# Designing a minibinder for a Bradyrhizobium DUF2732 protein

The target is a DUF2732 family protein from Bradyrhizobium, or possibly one domain of it.

Target sequence: MPISRLIANIDLTREQEHVLELAFNHALRKLDLVGRSDPLCDLVAKRMIEIHMRGVTDAVALAEMTVREIKVAKD

The binder is a 93-residue minibinder that starts as: NSEAELLALGYTPEEALRKMISFTEDFIEFAKEQIASAEAFLVAARAELASGKPSKARRRELRSLISQLEFFRRFDKEFLADEERKLRRLRAQ

Backbone model:
Amino acid sequence: MPISRLIANIDLTREQEHVLELAFNHALRKLDLVGRSDPLCDLVAKRMIEIHMRGVTDAVALAEMTVREIKVAKD
Amino acid sequence: NSEAELLALGYTPEEALRKMISFTEDFIEFAKEQIASAEAFLVAARAELASGKPSKARRRELRSLISQLEFFRRFDKEFLADEERKLRRLRAQ
Repeated sequence: MPISRLIANIDLTREQEHVLELAFNHALRKLDLVGRSDPLCDLVAKRMIEIHMRGVTDAVALAEMTVREIKVAKD
Repeated sequence: NSEAELLALGYTPEEALRKMISFTEDFIEFAKEQIASAEAFLVAARAELASGKPSKARRRELRSLISQLEFFRRFDKEFLADEERKLRRLRAQ
């Protein structure tokens, strides 16, 4: 599931939406989830949005924090 | 996505190899698309910054955008190179 569906109601510029999509795809690759089922990808997207809502706007930091939180939760 | 995972799903070693090659080819194409997309956004952002038209606030926004796009493009280029090496190894088996 593309992250764009989950962020449609957030007031972002087109460029910021693209950068978030890059961050999301980056996180999926780091977690080896590319080509996996939609529920796992959906979890990553929701976690990224939650971190963004906490005030993390830098997409590089956002991607790395998302990866870290997902890996901790799987343990 | 490893050979061990594919064998556990019941693929023969030959089937697992073909699947790994196919996955690697898909990852390569995905990385190329991401690089091209990042480059297109970089071209546009750099052109706007160079135009002298954006406000001080917009310039800060553009510089941040450029920095983030450059990071992901670099990662994708490194990933692409790694996947291309992996594909050559898999095809040599």

The site is mostly helical, with one stretch from target R14 to K30 and another from A59 to E64. Target loops add D32, L33, V34, T57 and D58. The binder faces this surface with its second and third helices.

All structures and binding effects described here are predicted by computation, not measured. Each step tests a substitution against the reference, meaning the best design so far.

## Step 1: F30G

Binder F30, in helix 2, lies against target N25 and R29. What happens when glycine removes its side chain?

Result: The variant is a far better predicted binder and becomes the reference. G30 only grazes R29, but binder Q34 now meets target L22 and hydrogen-bonds to N25, while binder E5 pairs with target R36. The bulky ring probably keeps neighboring groups from settling against the target.

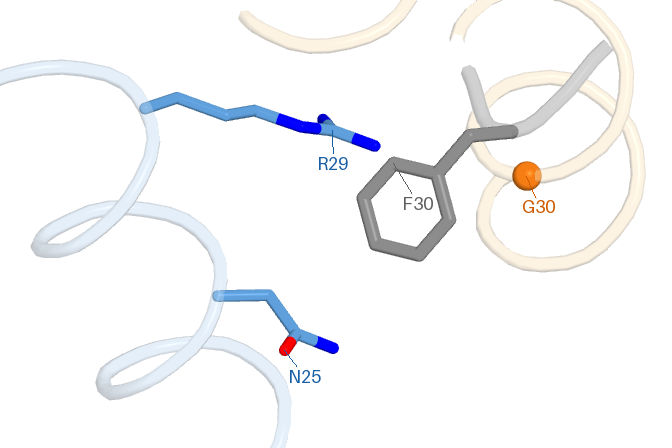
F30G beside target N25 and R29, with the old side chain in gray, the new residue in orange and target residues in blue. Here and below, any dashes link polar atoms that lie close in one sampled model; the text goes by what most predictions agree on, which may be fewer bonds.

## Step 2: F79R

In helix 3, binder F79 rests on target R29. How does arginine fare in its place?

Result: The substitution is expected to hurt badly and is dropped. R79 hardly reaches R29, and binder E5 and L69 lose their contacts with target R36 and V19. Repulsion between the two arginines is a likely cause.

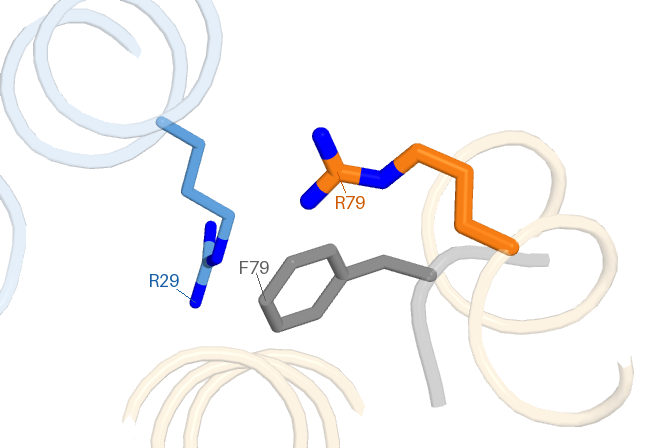
F79R, shown with target R29.

## Step 3: F23D

Binder F23, in helix 2, has no lasting contact with the target. Does changing it to aspartate matter?

Result: This is a better predicted binder, so F23D joins F30G in the reference. D23 makes no steady contact either, leaving the gain unexplained by contacts. A polar side chain may simply suit this position better than a hydrophobic ring.

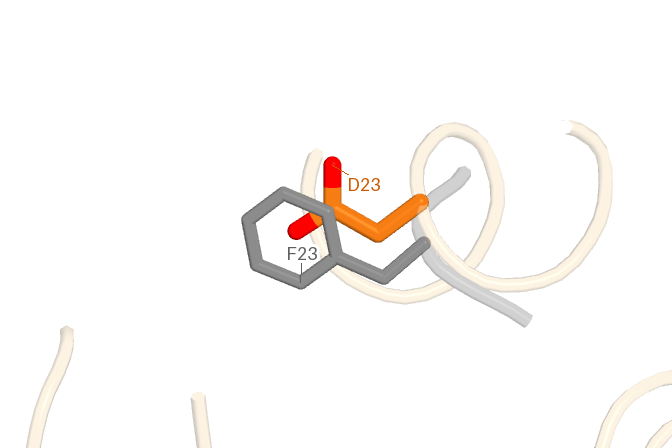
F23D, with no target residue near enough to be drawn.

## Step 4: A31Q

Binder A31, in helix 2, just brushes target R29. What does a longer, polar glutamine do?

Result: Predicted binding is about the same, and the reference keeps A31. Q31 hydrogen-bonds to R29 and binder F72 reaches target A63, but binder F71 leaves target H26. The gains and the loss may offset each other.

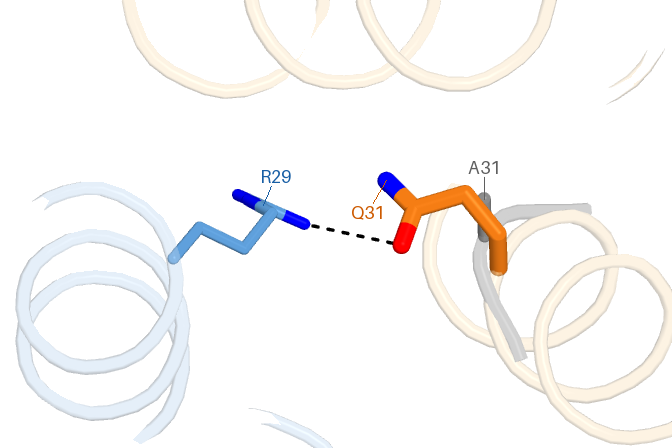
A31Q next to target R29.

## Step 5: F72Y

Binder F72, in helix 3, nestles among target L22, A23, H26, A59 and V60. What follows when tyrosine adds a hydroxyl to the ring?

Result: The variant is a far poorer predicted binder, and F72 stays. No reliable bound arrangement emerges, so new contacts cannot be described. This largely nonpolar pocket plausibly lacks the room or the hydrogen-bond partner that a hydroxyl needs.

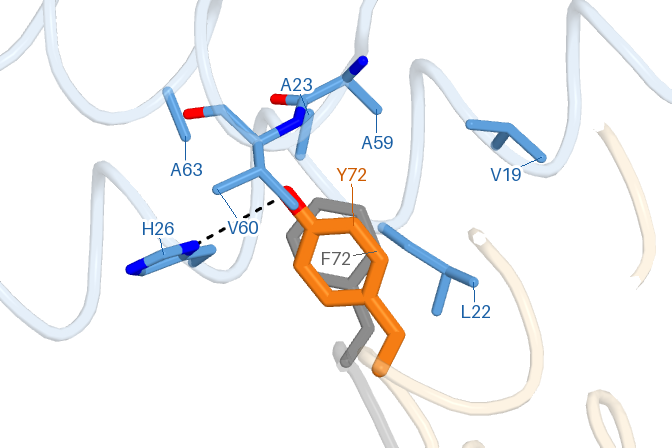
F72Y among target V19, L22, A23, H26, A59, V60 and A63.

## Step 6: F79N

Binder F79 still leans on target R29. How does a small, neutral asparagine compare?

Result: Little change in binding is expected, and the reference stands. N79 still lies against R29, which binder F27 now touches too. The ring seems dispensable, suggesting that arginine's charge or length is the trouble in step 2.

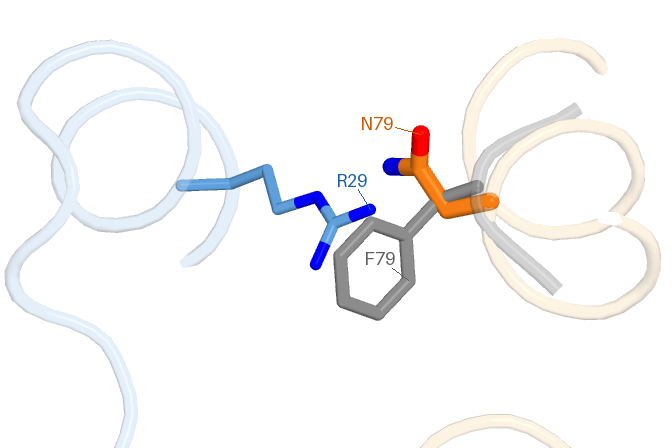
F79N alongside target R29.

## Step 7: L65T

Binder L65, in helix 3, sits against target E15. What is the effect of a shorter, more polar threonine?

Result: L65T is expected to hurt greatly and is not kept. T65 still touches E15, but binder Q68 trades target D58 for V19, and binder F71 loses target H26. Threonine branches close to the backbone and favors helices less than leucine, so it may unsettle this face of helix 3.

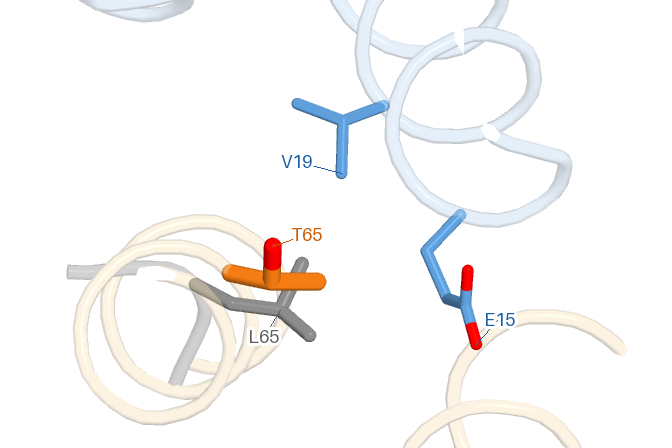
L65T with target E15 and V19.

## Step 8: E61L

Binder E61, in helix 3, holds its negative charge near that of target E15. What happens with an uncharged leucine?

Result: A much poorer predicted binder results, so E61 remains. L61 lies against target Q16, and binder Q68 shifts from target D58 to V19 and V60. Removing a like-charge pairing ought to be favorable, and the contacts do not explain the loss.

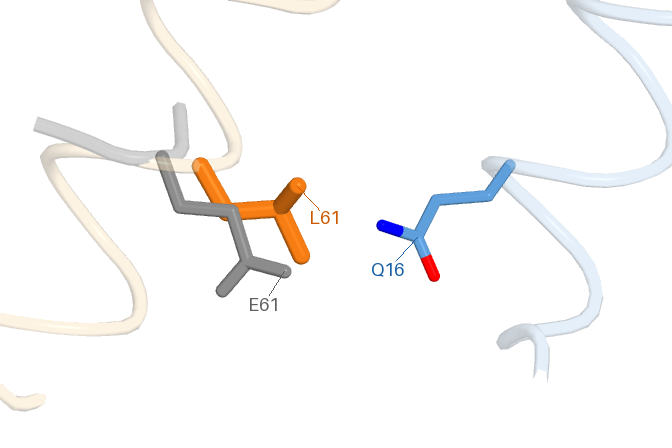
E61L near target Q16.

## Step 9: Q34D

Binder Q34, in helix 2, touches target L22 and N25, hydrogen-bonding to the latter. How does a shorter, negatively charged aspartate do?

Result: The substitution is expected to help, and the reference now carries F30G, F23D and Q34D. D34 keeps the L22 contact and the N25 hydrogen bond, and adds a salt bridge to target R29, the likely source of the gain. Binder N1, D23 and F27 also pick up contacts with target D32, V34 and R29, respectively.

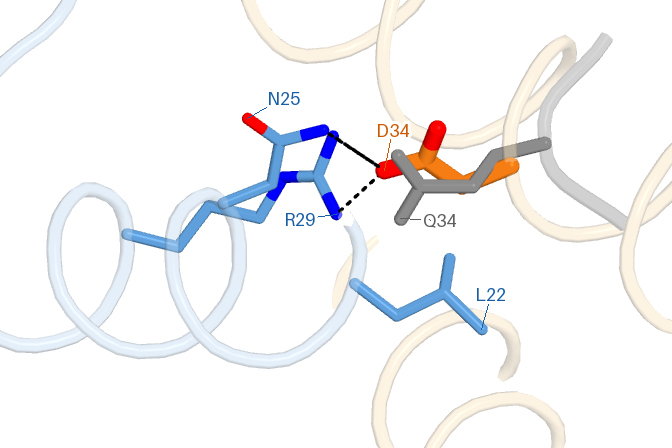
Q34D with target L22, N25 and R29.

## Step 10: F27Y

Binder F27, in helix 2, covers target R29 and the loop residues D32, L33 and V34. What does tyrosine change here?

Result: The two designs are comparable predicted binders, and F27 is retained. Y27 keeps only the V34 contact, while binder F75 moves onto target R29, which may compensate.

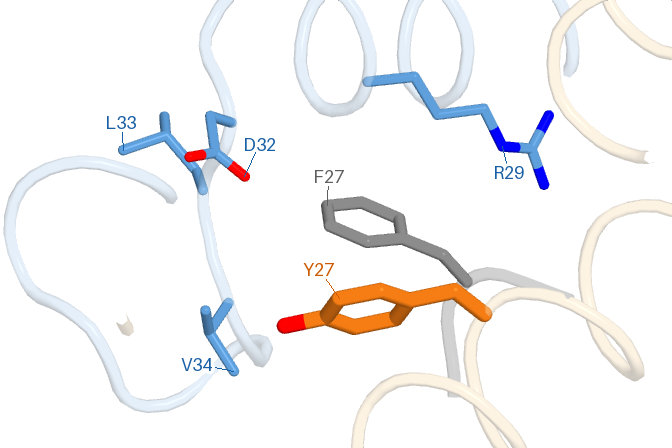
F27Y beside target R29, D32, L33 and V34.

## Step 11: F71D

Binder F71, in helix 3, spans target H26 and V60. What if aspartate replaces it?

Result: This is a far poorer predicted binder and is set aside. D71 gives up the ring's contacts and sits near the negatively charged target D58, while binder Q68 loses its hydrogen bond to the backbone of target A59. Lost packing and charge repulsion probably both contribute.

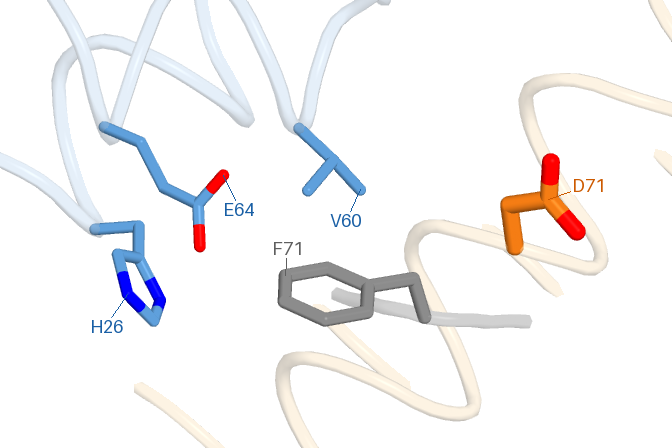
F71D with target H26, V60 and E64.

## Step 12: D23E

Binder D23 now touches target V34. Does glutamate, with the same charge and a longer reach, make a difference?

Result: Predicted binding hardly moves, and D23 stays. E23 keeps the V34 contact and approaches the like charge of target D32 at no evident cost. Either acidic residue appears to suit this position.

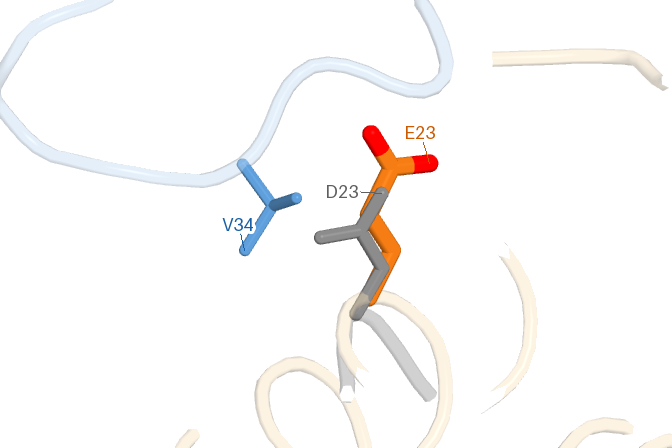
D23E next to target V34.

## Step 13: R58F

Binder R58, in helix 3, forms a salt bridge with target E15. How does phenylalanine fare there?

Result: R58F is expected to hurt severely, leaving the reference unchanged. F58 finds no stable partner on the target. The cost could come from the missing salt bridge or from an exposed hydrophobic ring, and this step alone cannot separate the two.

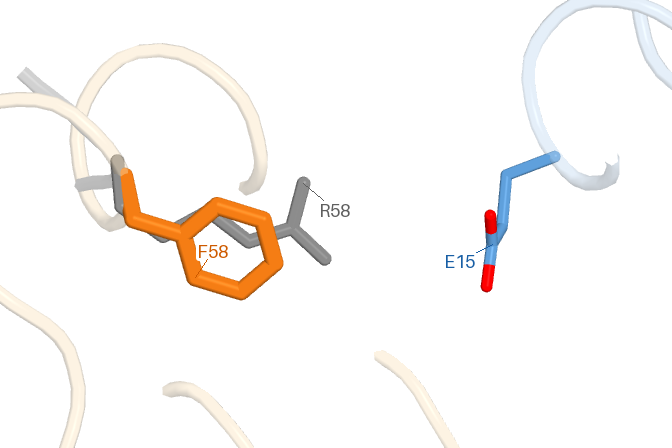
R58F, shown with target E15.

## Step 14: A31K

Binder A31 makes only glancing contact with target R29. What happens when it becomes lysine?

Result: Lysine gives a much poorer predicted binder and is not carried forward. K31 scarcely meets target N25, and the contacts that binder N1, D23 and F27 gain in step 9 disappear. Since glutamine is tolerated, positive charge near R29 is a likelier cause than length.

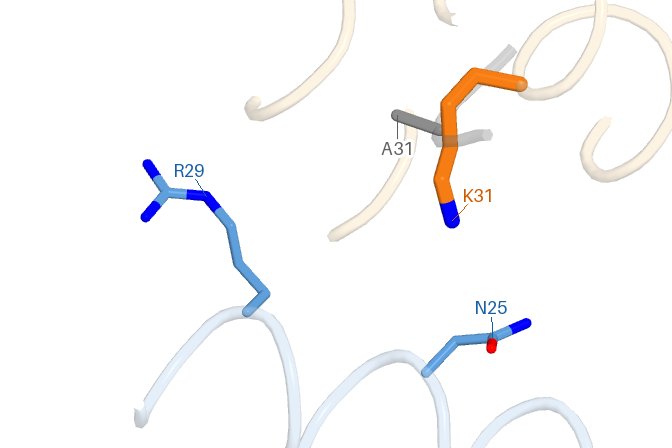
A31K near target N25 and R29.

## Step 15: F41Q

Binder F41, in helix 2, lies across target R14, E15 and H18. What is the effect of glutamine?

Result: The substitution is expected to be roughly neutral, and the reference keeps F41. Q41 touches only H18. Binder L65 and F72 gain contact with target V19, while some contacts with the target's D32 to V34 loop lapse. The polar patch under position 41 apparently does not require a ring.

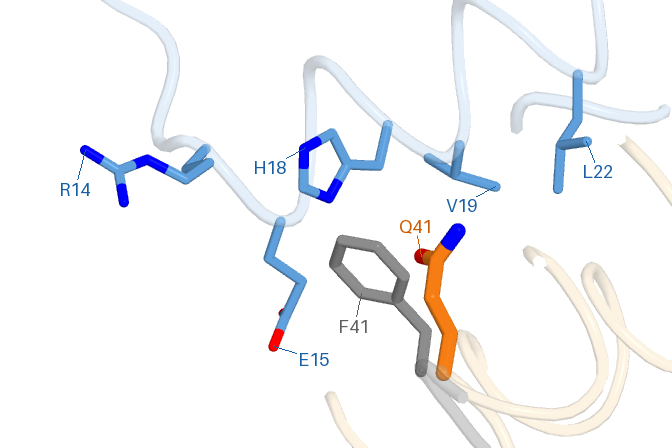
F41Q with target R14, E15, H18, V19 and L22.

## Step 16: F27K

Binder F27 rests against target R29, D32, L33 and V34. How does a positively charged lysine compare?

Result: Predicted binding stays level, so the reference is unchanged. K27 keeps the V34 contact and forms a salt bridge with D32, but binder N1 loses its backbone hydrogen bond to that residue. The new charge pair may just balance the lost contacts.

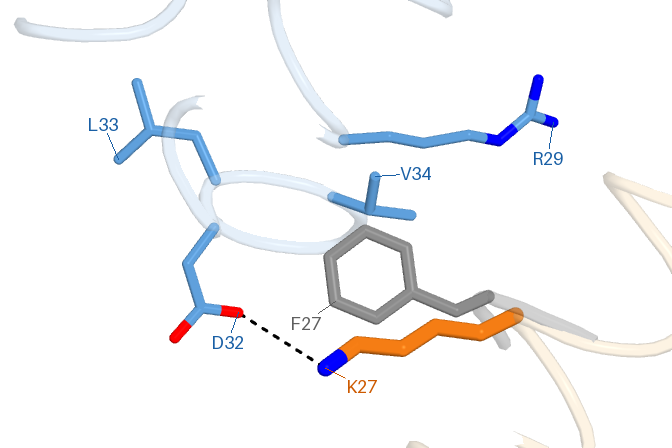
F27K alongside target R29, D32, L33 and V34.

## Step 17: F72L

Binder F72 occupies the pocket of target L22, A23, H26, A59 and V60. What does leucine, smaller but still hydrophobic, do?

Result: F72L is expected to hurt a great deal and is discarded. L72 reaches only L22 and H26, and binder F71 and F75 lose target H26 and K30, respectively. Together with step 5, this suggests a pocket closely matched to phenylalanine.

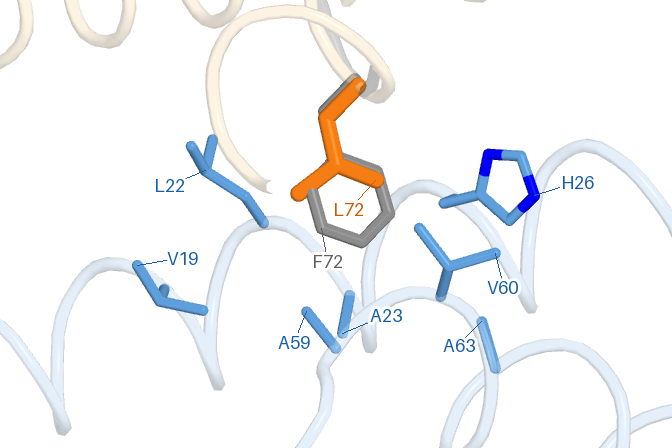
F72L among target V19, L22, A23, H26, A59, V60 and A63.

## Step 18: A31W

Binder A31 is only just within reach of target R29. What follows from a large, aromatic tryptophan?

Result: The variant is a far poorer predicted binder, and A31 remains. W31 presses on target N25 and R29, and binder E83 pairs with R29, but binder N1, D23 and F27 lose the same contacts as in step 14. The bulk probably displaces this part of helix 2.

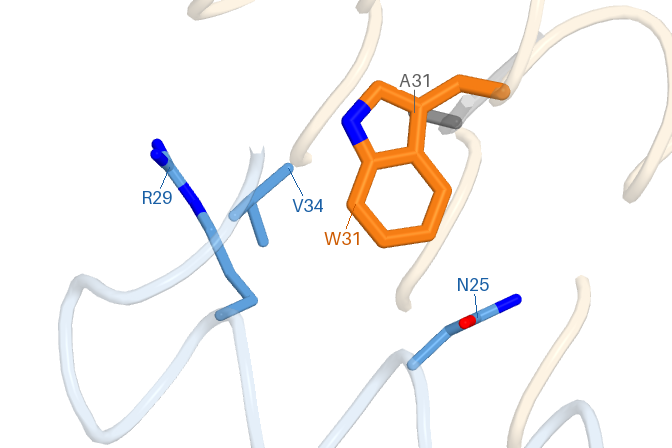
A31W with target N25, R29 and V34.

## Step 19: R58N

Binder R58 pairs its charge with target E15. What happens with a neutral, polar asparagine?

Result: No appreciable change in binding is predicted, and R58 is kept. N58 has no steady target contact, and binder F72 takes over from L69 in touching target V19. The salt bridge thus looks dispensable, which points to phenylalanine itself as the problem in step 13.

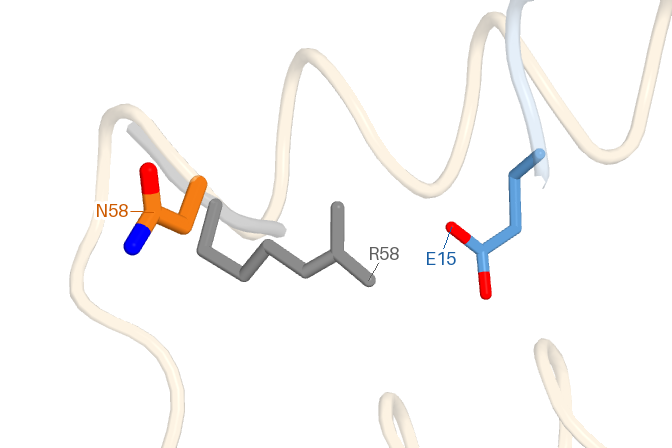
R58N near target E15.

## What the target wants from a binder

The best design overall carries F23D, F30G and Q34D. It is a far better predicted binder than the start, and its interface is modelled with confidence.

Final sequence: NSEAELLALGYTPEEALRKMISDTEDFIEGAKEDIASAEAFLVAARAELASGKPSKARRRELRSLISQLEFFRRFDKEFLADEERKLRRLRAQ

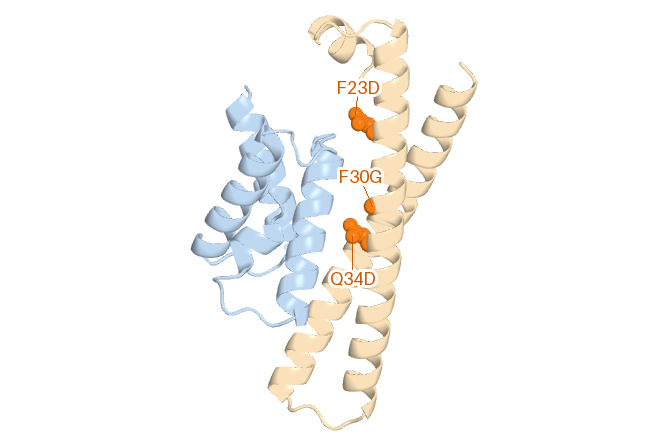
The whole final complex, with the target in pale blue, the binder in pale orange and the side chains that differ from the start as orange spheres.

The predictions favor a hydrophobic face on binder helix 3: F72 in the pocket between the target's helices, F71 across target H26 and V60, and L65 against target E15. Every substitution tried at these positions is expected to hurt greatly, even tyrosine or leucine at 72.

On helix 2, they favor little bulk and a complementary charge around target N25 and R29. That means glycine at binder position 30, alanine or glutamine at 31, and aspartate at 34. At position 23, near target V34, an acidic residue is preferred to phenylalanine.

Other binder positions allow more choice. Tyrosine or lysine at 27, glutamine at 41, and asparagine at 58 or 79 each leave predicted binding about the same.

The predictions disfavor positive charge at binder positions 31 and 79, large rings at 30 and 31, and aspartate at 71 near target D58. They also disfavor hydrophobic replacements for the charged binder residues near target E15, as in R58F and E61L. An added contact does not by itself make a better predicted binder, so each substitution is best judged together with what it displaces.